Student: The target is cell division protein ZapC from Idiomarina loihiensis: MESESHWLWLFNTESGKLSVKLSDTDVFDTPYKPSQLVNIHFNEQMMDIEDATTFQIVSETLEAYPADKMPCAPQNAALNATAWCRFGRPQMPQSWHFQKSDISEWPLERRLCELNSGFDQGLFLILDTDDEFATCLLLSEGMQLSAIKSLRQYHVIKVTLNRLLPATVDLALSAQSNWGQQLA

The starting antibody Fv, numbered sequentially along each chain, is: VH: QVQLVQSGAEVKKPGASVKLSCKASGYTFTEYYINWVRQAPGKGLEWIARIYPGSGSTYYNEKFKGRATLTADKSTSTAYMQLSSLRSEDTAVYFCARDTPAYWLKGYFDYWGQGTTVTVSS VL: DIVMTQSPSSLSASVGDRVTITCKASQGISSYVAWYQQKPGKAPKALIYAASYLQSGVPDRFTGSGSGTDFTLTISSLQPEDFADYFCQQHNSYPLTFGGGTKVEIK

A model of the two together, with the target as the first chain:
């Protein structure tokens, strides 16, 4: 999918909606509220090369997985990931929602992870790390975090690296390593 | 204009240590990774380690872990690499290189220092 | 560690020739390949990132392609200033690793 050269960020100050104009007739709405966003003082703004690169890389990463193993359309996840990378407000860590793992280091090549709240286990895209924390975007449709709190699809949470679990979909592909690595 | 200016050539004996510097200008030093890469005479490139000056977080190639130490001084916008227990095979040109801040492009070096030659001989 | 196998190790070509350099990764690395140019006595210069994106200021005669394990750098019309060593580098996983290099000599 060719994306970036004609795509525009839209921000409607009355509705508080951040969107991507894909064509004259096609607008993709992000689920983020203004309180979750920064740098939204515009009506219309061109996507830059960094935005387009983020979209392409995330799309390609997710498209390498069988469609029946992914809980989301790769393009929708990529659009929301690009939006969050550009406009998302820095998150405070919320690691206490999640059980600790055995992981002391996280491999650079692992772009997907899972988190386990004890109530649910969700699939996430890792948007960023600073070697202590990971900023993770939920790919699963939703995830219960506690008796009274849930995380909605495409919403973002920040955790220490010792909460990250290997994604089940990556473990399955690793078992078929030669064939799985040639799917790109 | 982004620049990475490295310290001058060093001649060392086996067993000694060397500390190389890389002074950054033209961008916000704390927002980009600094990587160290070496090139032995007539050889290819070998990644040593990287540091994020904003947090001081480091990551080392296992080959150099225990011998290489990366630090950064935010006040002078200068990254440092110390390499200890030098051997003749450590003779190389040592480069610092800037890593882009975008997560998806980590490990890609958009700007390089001019290199520092380290010669280890008895 | 991901081994990057680059070929050829050297080649000779004339001004105006199309030159192709290949790089093969020992395992899938998606599109996380960079290409660098290095002239004698100089630091490497970035050409391409993420397999196919051209670094700012690099002439459009340089193109990159590939995904998975097989990657290609193409110079569509070789110029005298393109005499150099060329290196691929994977930026998919640590440790970051480079191909062995290709020396391009202009006749």
């Amino acid at each position: 999918m060719e994306s970036e050269s004609h795509w525009l960020w839209l921000f409607n100050t009355e509705s508080g909606k951040l969107s991507v104009k894909l064509s004259d007739t096609d607008v993709f709405d992000t689920p983020y509220k203004p309180s979750q966003l920064v740098n939204i003082h515009f009506n219309e703004q061109m996507m830059d090369i960094e935005d387009a690169t983020t979209f392409q890389i995330v799309s390609e990463t997710l498209e390498a997985y069988p469609a029946d193993k992914m809980p989301c359309a790769p393009q929708n996840a990529a659009l929301n990931a690009t939006a969050w990378c550009r406009f998302g407000r820095p998150q405070m860590p919320q690691s206490w929602h999640f059980q600790k793992s055995d992981i002391s280091e996280w491999p650079l090549e692992r772009r997907l992870c899972e988190l386990n709240s004890g109530f649910d286990q969700g699939l996430f895209l890792i948007l960023d790390t600073d070697d202590e924390f990971a900023t993770c975007l939920l790919l699963s449709e939703g995830m219960q975090l506690s008796a009274i709190k849930s995380l909605r699809q495409y919403h973002v949470i920040k955790v220490t690296l010792n909460r990250l679990l290997p994604a089940t979909v990556d473990l399955a592909l690793s078992a078929q390593s030669n064939w799985g690595q040639q799917l790109a | 204009q982004v620049q990475l200016v490295q310290s001058g050539a060093e001649v060392k004996k086996p067993g000694a240590s060397v500390k190389l510097s890389c002074k950054a200008s033209g961008y916000t030093f704390t927002e980009y990774y600094i990587n160290w890469v070496r090139q032995a005479p007539g050889k290819g490139l070998e990644w040593i380690a990287r540091i994020y000056p904003g947090s001081g977080s480091t990551y080392y190639n296992e080959k150099f872990k225990g011998r290489a130490t990366l630090t950064a001084d935010k006040s002078t916008s200068t990254a440092y690499m110390q390499l200890s227990s030098l051997r003749s095979e450590d003779t190389a040109v040592y480069f610092c290189a800037r890593d882009t801040p975008a997560y998806w492009l980590k490990g890609y070096f958009d700007y390089w220092g001019q290199g520092t030659t380290v010669t280890v001989s008895s | 560690d991901i081994v990057m196998t680059q070929s050829p190790s050297s080649l000779s070509a004339s001004v105006g020739d199309r030159v192709t350099i290949t790089c093969k990764a020992s395992q899938g690395i998606s599109s996380y390949v960079a290409w660098y140019q290095q002239k004698p006595g100089k630091a490497p210069k970035a050409l391409i990132y993420a397999a196919s994106y051209l670094q700012s200021g690099v002439p459009d005669r340089f193109t990159g392609s590939g995904s998975g394990t097989d990657f290609t750098l193409t110079i569509s019309s070789l110029q005298p200033e393109d005499f150099a060593d060329y290196f691929c580098q994977q930026h998919n996983s640590y440790p970051l690793t480079f191909g062995g290099g290709t020396k391009v000599e202009i006749k």

Tutor: Every structure and outcome here comes from computational prediction, not from an assay.

Student: Is the variant with VH Asp99→Glu, VL Ala50→Ser and VL Tyr53→Thr predicted to bind less well than the starting design?

Tutor: Yes, far weaker binding is predicted. Originally, VL Ala50 rests against target Ile57 and VL Tyr53 against target Gln56, while VH Asp99 has no stable contact. The variant cannot be placed reliably, and no single substitution can be blamed.

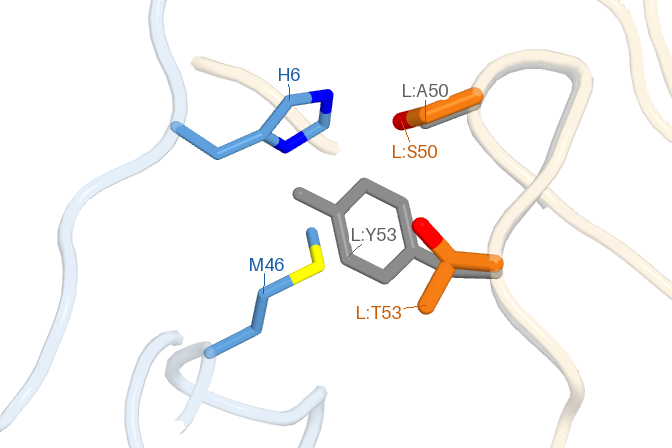
VL Tyr53→Thr and VL Ala50→Ser near target His6 and Met46, with the old binder overlaid on the new pose (old side chains gray, new orange, target blue). Each close-up shows one of several predicted models, with close polar atoms joined by dashes; the discussion ignores those that don't recur across predictions.

Student: Is VL His91→Tyr something I'd regret ordering, binding-wise?

Tutor: No, predicted binding improves greatly, making this the best design so far. Either ring in CDR-L3 only grazes target Leu108 and Arg111, so direct contacts don't explain the gain. Elsewhere, VL Tyr53 and VL Asn92 gain hydrogen bonds while VH Arg50 loses its salt bridge to target Asp131, suggesting a shifted fit.

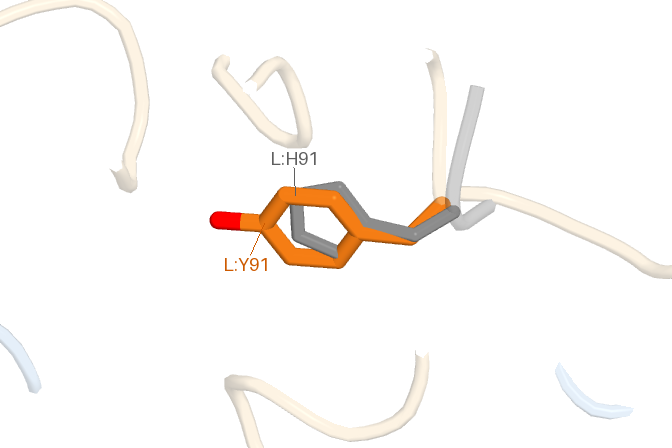
VL His91→Tyr, with no target residue near enough to draw.

Student: If that design acquires VH Ser57→Arg, VL Ala50→Ser and VL Tyr91→His, which direction would binding move?

Tutor: Sharply downward, by prediction. VH Arg57 hydrogen-bonds to the backbone of target Asp131, which serine only brushed, and VL Ser50 still meets target Ile57. Putting a hydroxyl against that hydrophobic side chain may be costly, as may undoing the previous substitution in this setting.

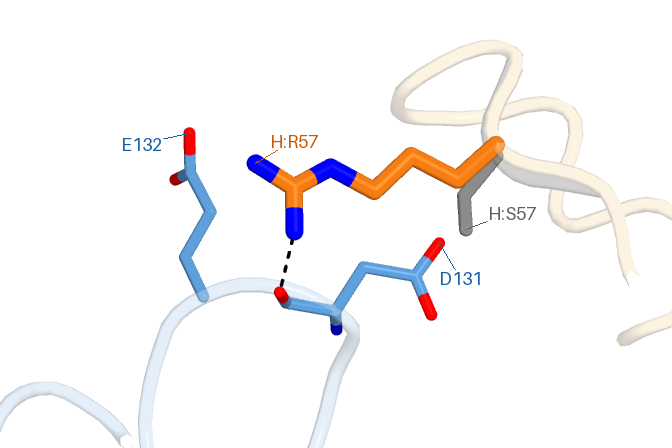
VH Ser57→Arg beside target Asp131 and Glu132.

Student: Tell me whether the variant with VL Ala50→Ser, VL Tyr53→Thr and VL Ser93→Arg gains or loses predicted affinity.

Tutor: It loses a great deal of predicted affinity. Beforehand, VL Ala50 and VL Tyr53 lie along the target helix spanning Ile49 to Ile57, and VL Ser93 touches target Glu109. Arginine might seem suited to that glutamate, but no trustworthy complex emerges to show a pairing.

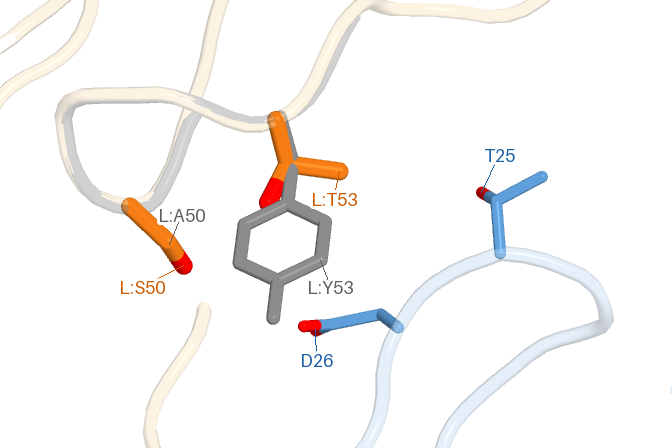
VL Tyr53→Thr and VL Ala50→Ser near target Thr25 and Asp26, with the old binder overlaid on the new pose.

Student: Is VL Tyr53→Thr alone expected to be a gain-of-affinity substitution?

Tutor: No, computed affinity is about unchanged, so it isn't kept. This CDR-L2 tyrosine covers target Ile49, Ala52, Thr53 and Gln56. The smaller threonine retains target Ile49 and Thr53, trading a hydrogen bond to the Ala52 backbone for one to Thr53. The previous loss therefore seems to require one or both of the other substitutions.

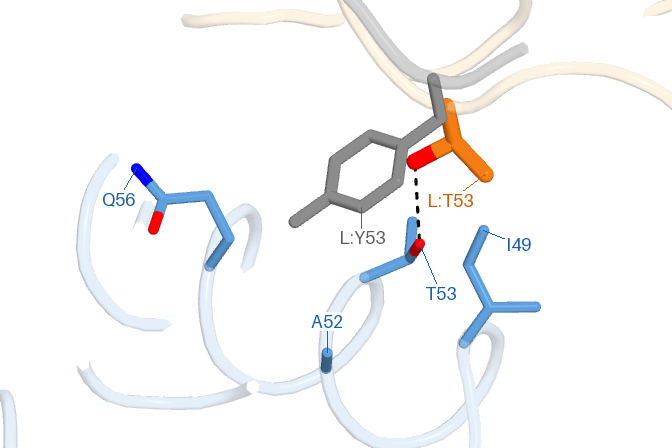
VL Tyr53→Thr beside target Ile49, Ala52, Thr53 and Gln56.

Student: Is weaker binding predicted for VH Ala102→Ser together with VL Tyr53→Thr?

Tutor: No, slightly better binding is predicted, and both are carried forward. VH Ser102 in CDR-H3 just reaches target Glu50, where alanine had no lasting contact. VL Thr53 only skims the helix, and VH Trp104 gains contact with target Thr54. Since threonine alone is neutral, the serine probably helps, perhaps by offering a polar group near an acid.

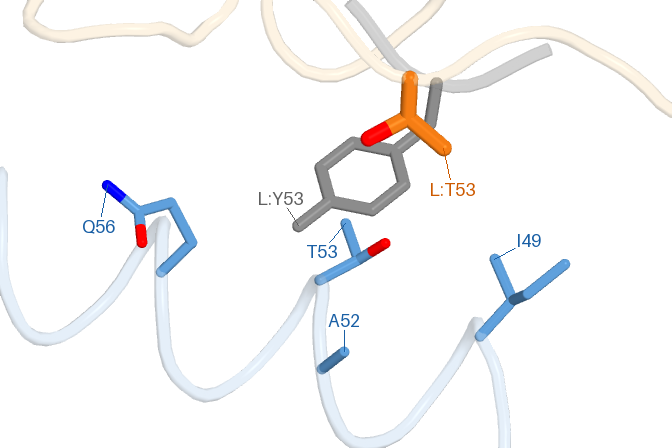
VL Tyr53→Thr in this pairing, with target Ile49, Ala52, Thr53 and Gln56.

Student: Would I regret ordering VH Ser55→Arg with VH Tyr108→Trp?

Tutor: Probably; predicted binding gets worse. VH Arg55 makes a salt bridge to target Asp130 where serine had no partner, and neither aromatic at VH position 108 steadily touches ZapC. Meanwhile, VH Tyr103, Trp104 and Lys106 each lose a contact. The bulkier tryptophan may disturb CDR-H3, though this trial doesn't isolate it.

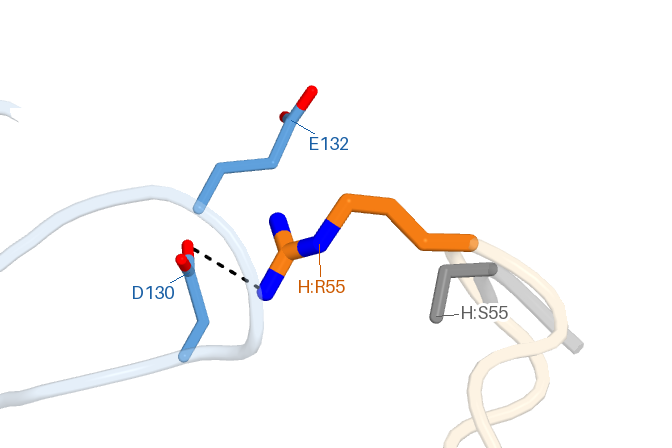
VH Ser55→Arg beside target Asp130 and Glu132.

Student: Suppose the best design so far acquires VH Ser102→Gly, VL Ala50→Ser and VL Tyr91→His. Which way would binding move?

Tutor: Downward, the prediction says. VH Gly102 gives up the light touch on target Glu50, and VL Ser50 sits more loosely against target Ile57 than alanine does. VL His91 grazes the same residues as tyrosine. Poorer packing or a more flexible CDR-H3 could be responsible.

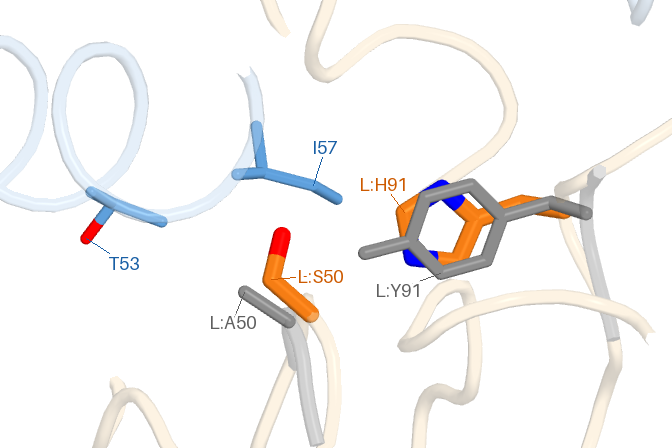
VL Ala50→Ser and VL Tyr91→His, with target Thr53 and Ile57.

Student: Does a variant with VH Ser55→Arg, VH Ser57→Tyr and VL Leu96→Tyr gain or lose computed affinity?

Tutor: Neither; modelled affinity stays about level, and nothing is kept. VH Arg55 pairs with target Glu132. VH Tyr57 exchanges serine's hydrogen bond to target Asp131 for one to Glu132 and lies across that acidic loop. VL Tyr96 reaches target Leu108, which leucine did not. Contacts lost by CDR-H3 may offset these additions.

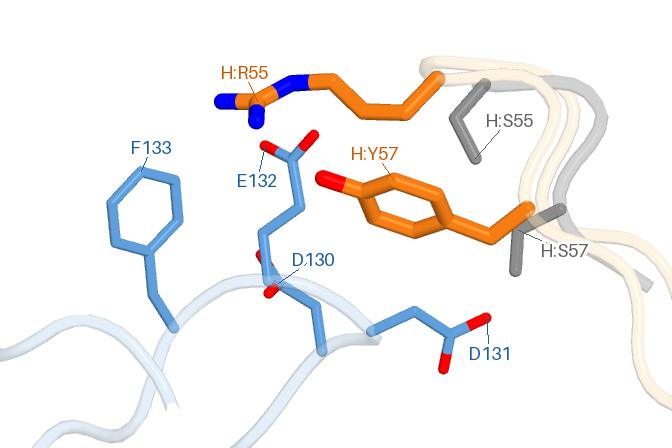
VH Ser57→Tyr and VH Ser55→Arg beside target Asp130, Asp131, Glu132 and Phe133.

Student: Are VH Ser102→Arg and VH Lys106→Arg expected to be a gain-of-affinity pair?

Tutor: Yes, predicted affinity improves, and this becomes the best design so far. Where serine merely brushed target Glu50, VH Arg102 forms salt bridges with Glu50 and Asp51, despite the nearby positive charge of target Arg86. VH Arg106 keeps lysine's hydrogen bond to the target Thr129 backbone and adds a salt bridge to Asp128. Arginine's reach and broad charged tip plausibly suit both acidic patches, but the credit is joint.

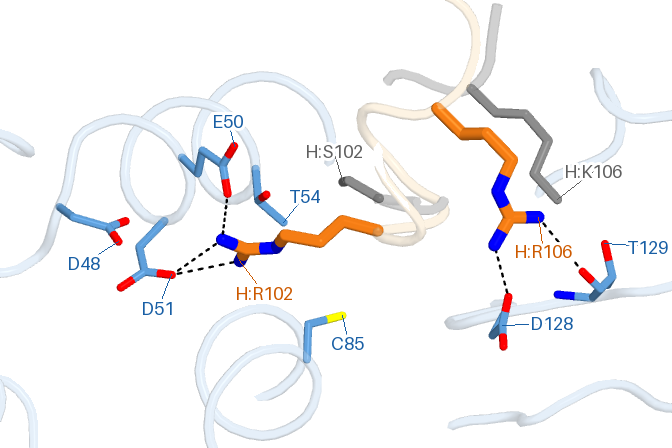
VH Ser102→Arg and VH Lys106→Arg, with target residues including Glu50, Asp51, Asp128 and Thr129.

Student: Is the VH Ser57→Tyr variant expected to bind less well than that design?

Tutor: No, comparable binding is expected, and serine stays. The ring leans on target Asp131 and Glu132 but sacrifices the hydrogen bond to Asp131. VH Arg50 gains a salt bridge while VH Arg102 loses one, so it looks like an even trade.

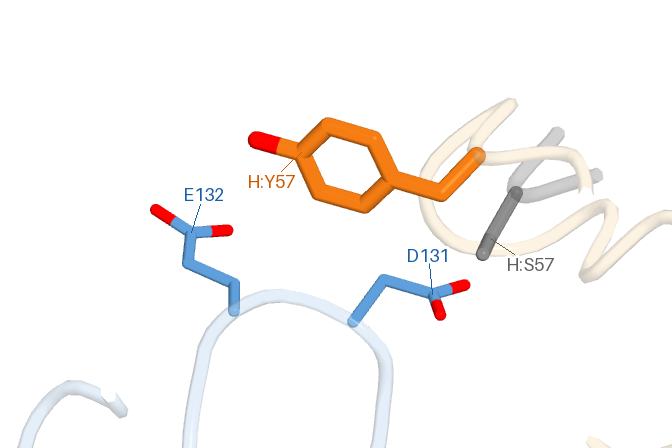
VH Ser57→Tyr beside target Asp131 and Glu132.

Student: Is VH Ser55→Arg by itself an order I'd regret?

Tutor: Not really; expected binding is essentially unchanged, though the substitution isn't adopted here. Unlike serine, this CDR-H2 arginine forms salt bridges with target Asp130 and Glu132 and touches Phe133. The contacts don't explain the flat result, although the cost of stripping water from charged groups can cancel their attraction.

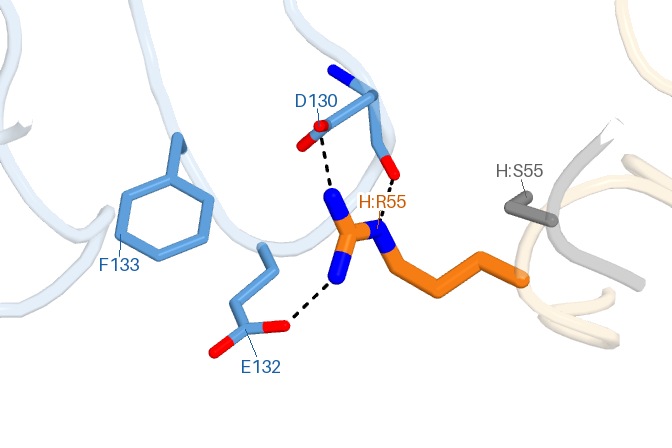
VH Ser55→Arg beside target Asp130, Glu132 and Phe133.

Student: If the best design so far takes on VH Gly54→Ser, VH Ser57→Tyr and VH Lys65→Gln, where would binding go?

Tutor: Downward, in the prediction. VH Tyr57 again gives up serine's hydrogen bond to target Asp131, and VH Arg102 loses its salt bridge to target Asp51. VH positions 54 and 65 make no lasting contact before or after. Since the tyrosine alone is neutral, they may act indirectly, perhaps because CDR-H2 needs glycine's flexibility.

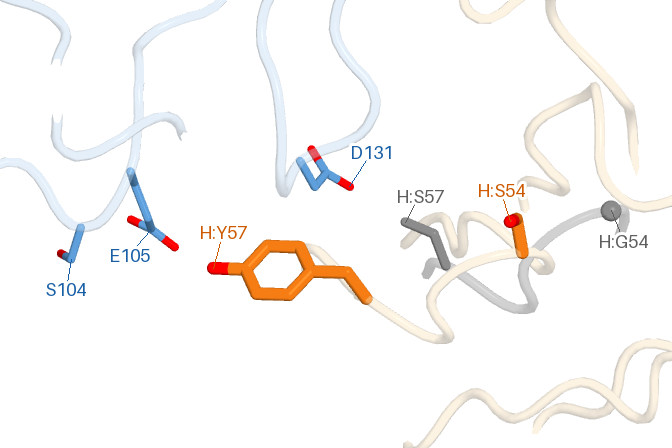
VH Ser57→Tyr and VH Gly54→Ser, with target Ser104, Glu105 and Asp131.

Student: Tell me whether combining VH Ser55→Arg, VL Tyr91→His and VL Leu96→Tyr gains or loses predicted affinity.

Tutor: It gains a little predicted affinity, and all three are kept. VH Arg55 again engages target Asp130 and Glu132. VL Tyr96 adds packing against target Leu108 that leucine lacked, while VL His91, like tyrosine, hardly reaches it. Because the arginine alone is neutral, the VL substitutions probably contribute, perhaps by fitting together around that hydrophobic residue.

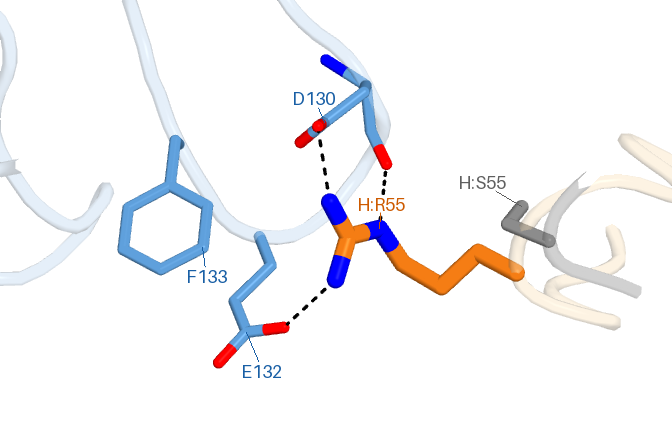
VH Ser55→Arg beside target Asp130, Glu132 and Phe133.

Student: Which design is best overall?

Tutor: That one, predicted to bind far better than the start. It carries VH Ser55→Arg, VH Ala102→Arg, VH Lys106→Arg, VL Tyr53→Thr and VL Leu96→Tyr: VH: QVQLVQSGAEVKKPGASVKLSCKASGYTFTEYYINWVRQAPGKGLEWIARIYPGRGSTYYNEKFKGRATLTADKSTSTAYMQLSSLRSEDTAVYFCARDTPRYWLRGYFDYWGQGTTVTVSS VL: DIVMTQSPSSLSASVGDRVTITCKASQGISSYVAWYQQKPGKAPKALIYAASTLQSGVPDRFTGSGSGTDFTLTISSLQPEDFADYFCQQHNSYPYTFGGGTKVEIK

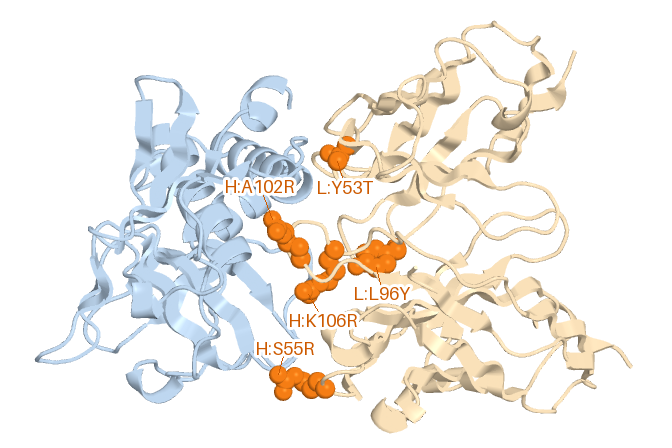
The whole final complex, target pale blue and binder pale orange, with side chains that differ from the start as orange spheres.

Student: What does ZapC want from a binder?

Tutor: The predictions favor an aromatic center flanked by positive charge. VH Tyr103 and Trp104, never varied here, cover the target strand around Leu127 and the helix around Ile57. VH Arg102 and Arg106 meet target Asp51 and Asp128, while VL Tyr94 and Tyr96 cover target Leu108. VH Arg55 suits the acidic loop and threonine suffices at VL position 53, though neither helps alone. The preferred ring at VL position 91 seems to depend on the other substitutions.

They also favor keeping small, nonpolar VL Ala50 against target Ile57: every variant with serine there fares worse, although it is never tested alone. With the same caveat, they discourage changing VH Gly54, Lys65, Asp99 or Tyr108, which lack stable target contacts but may support the binder's shape.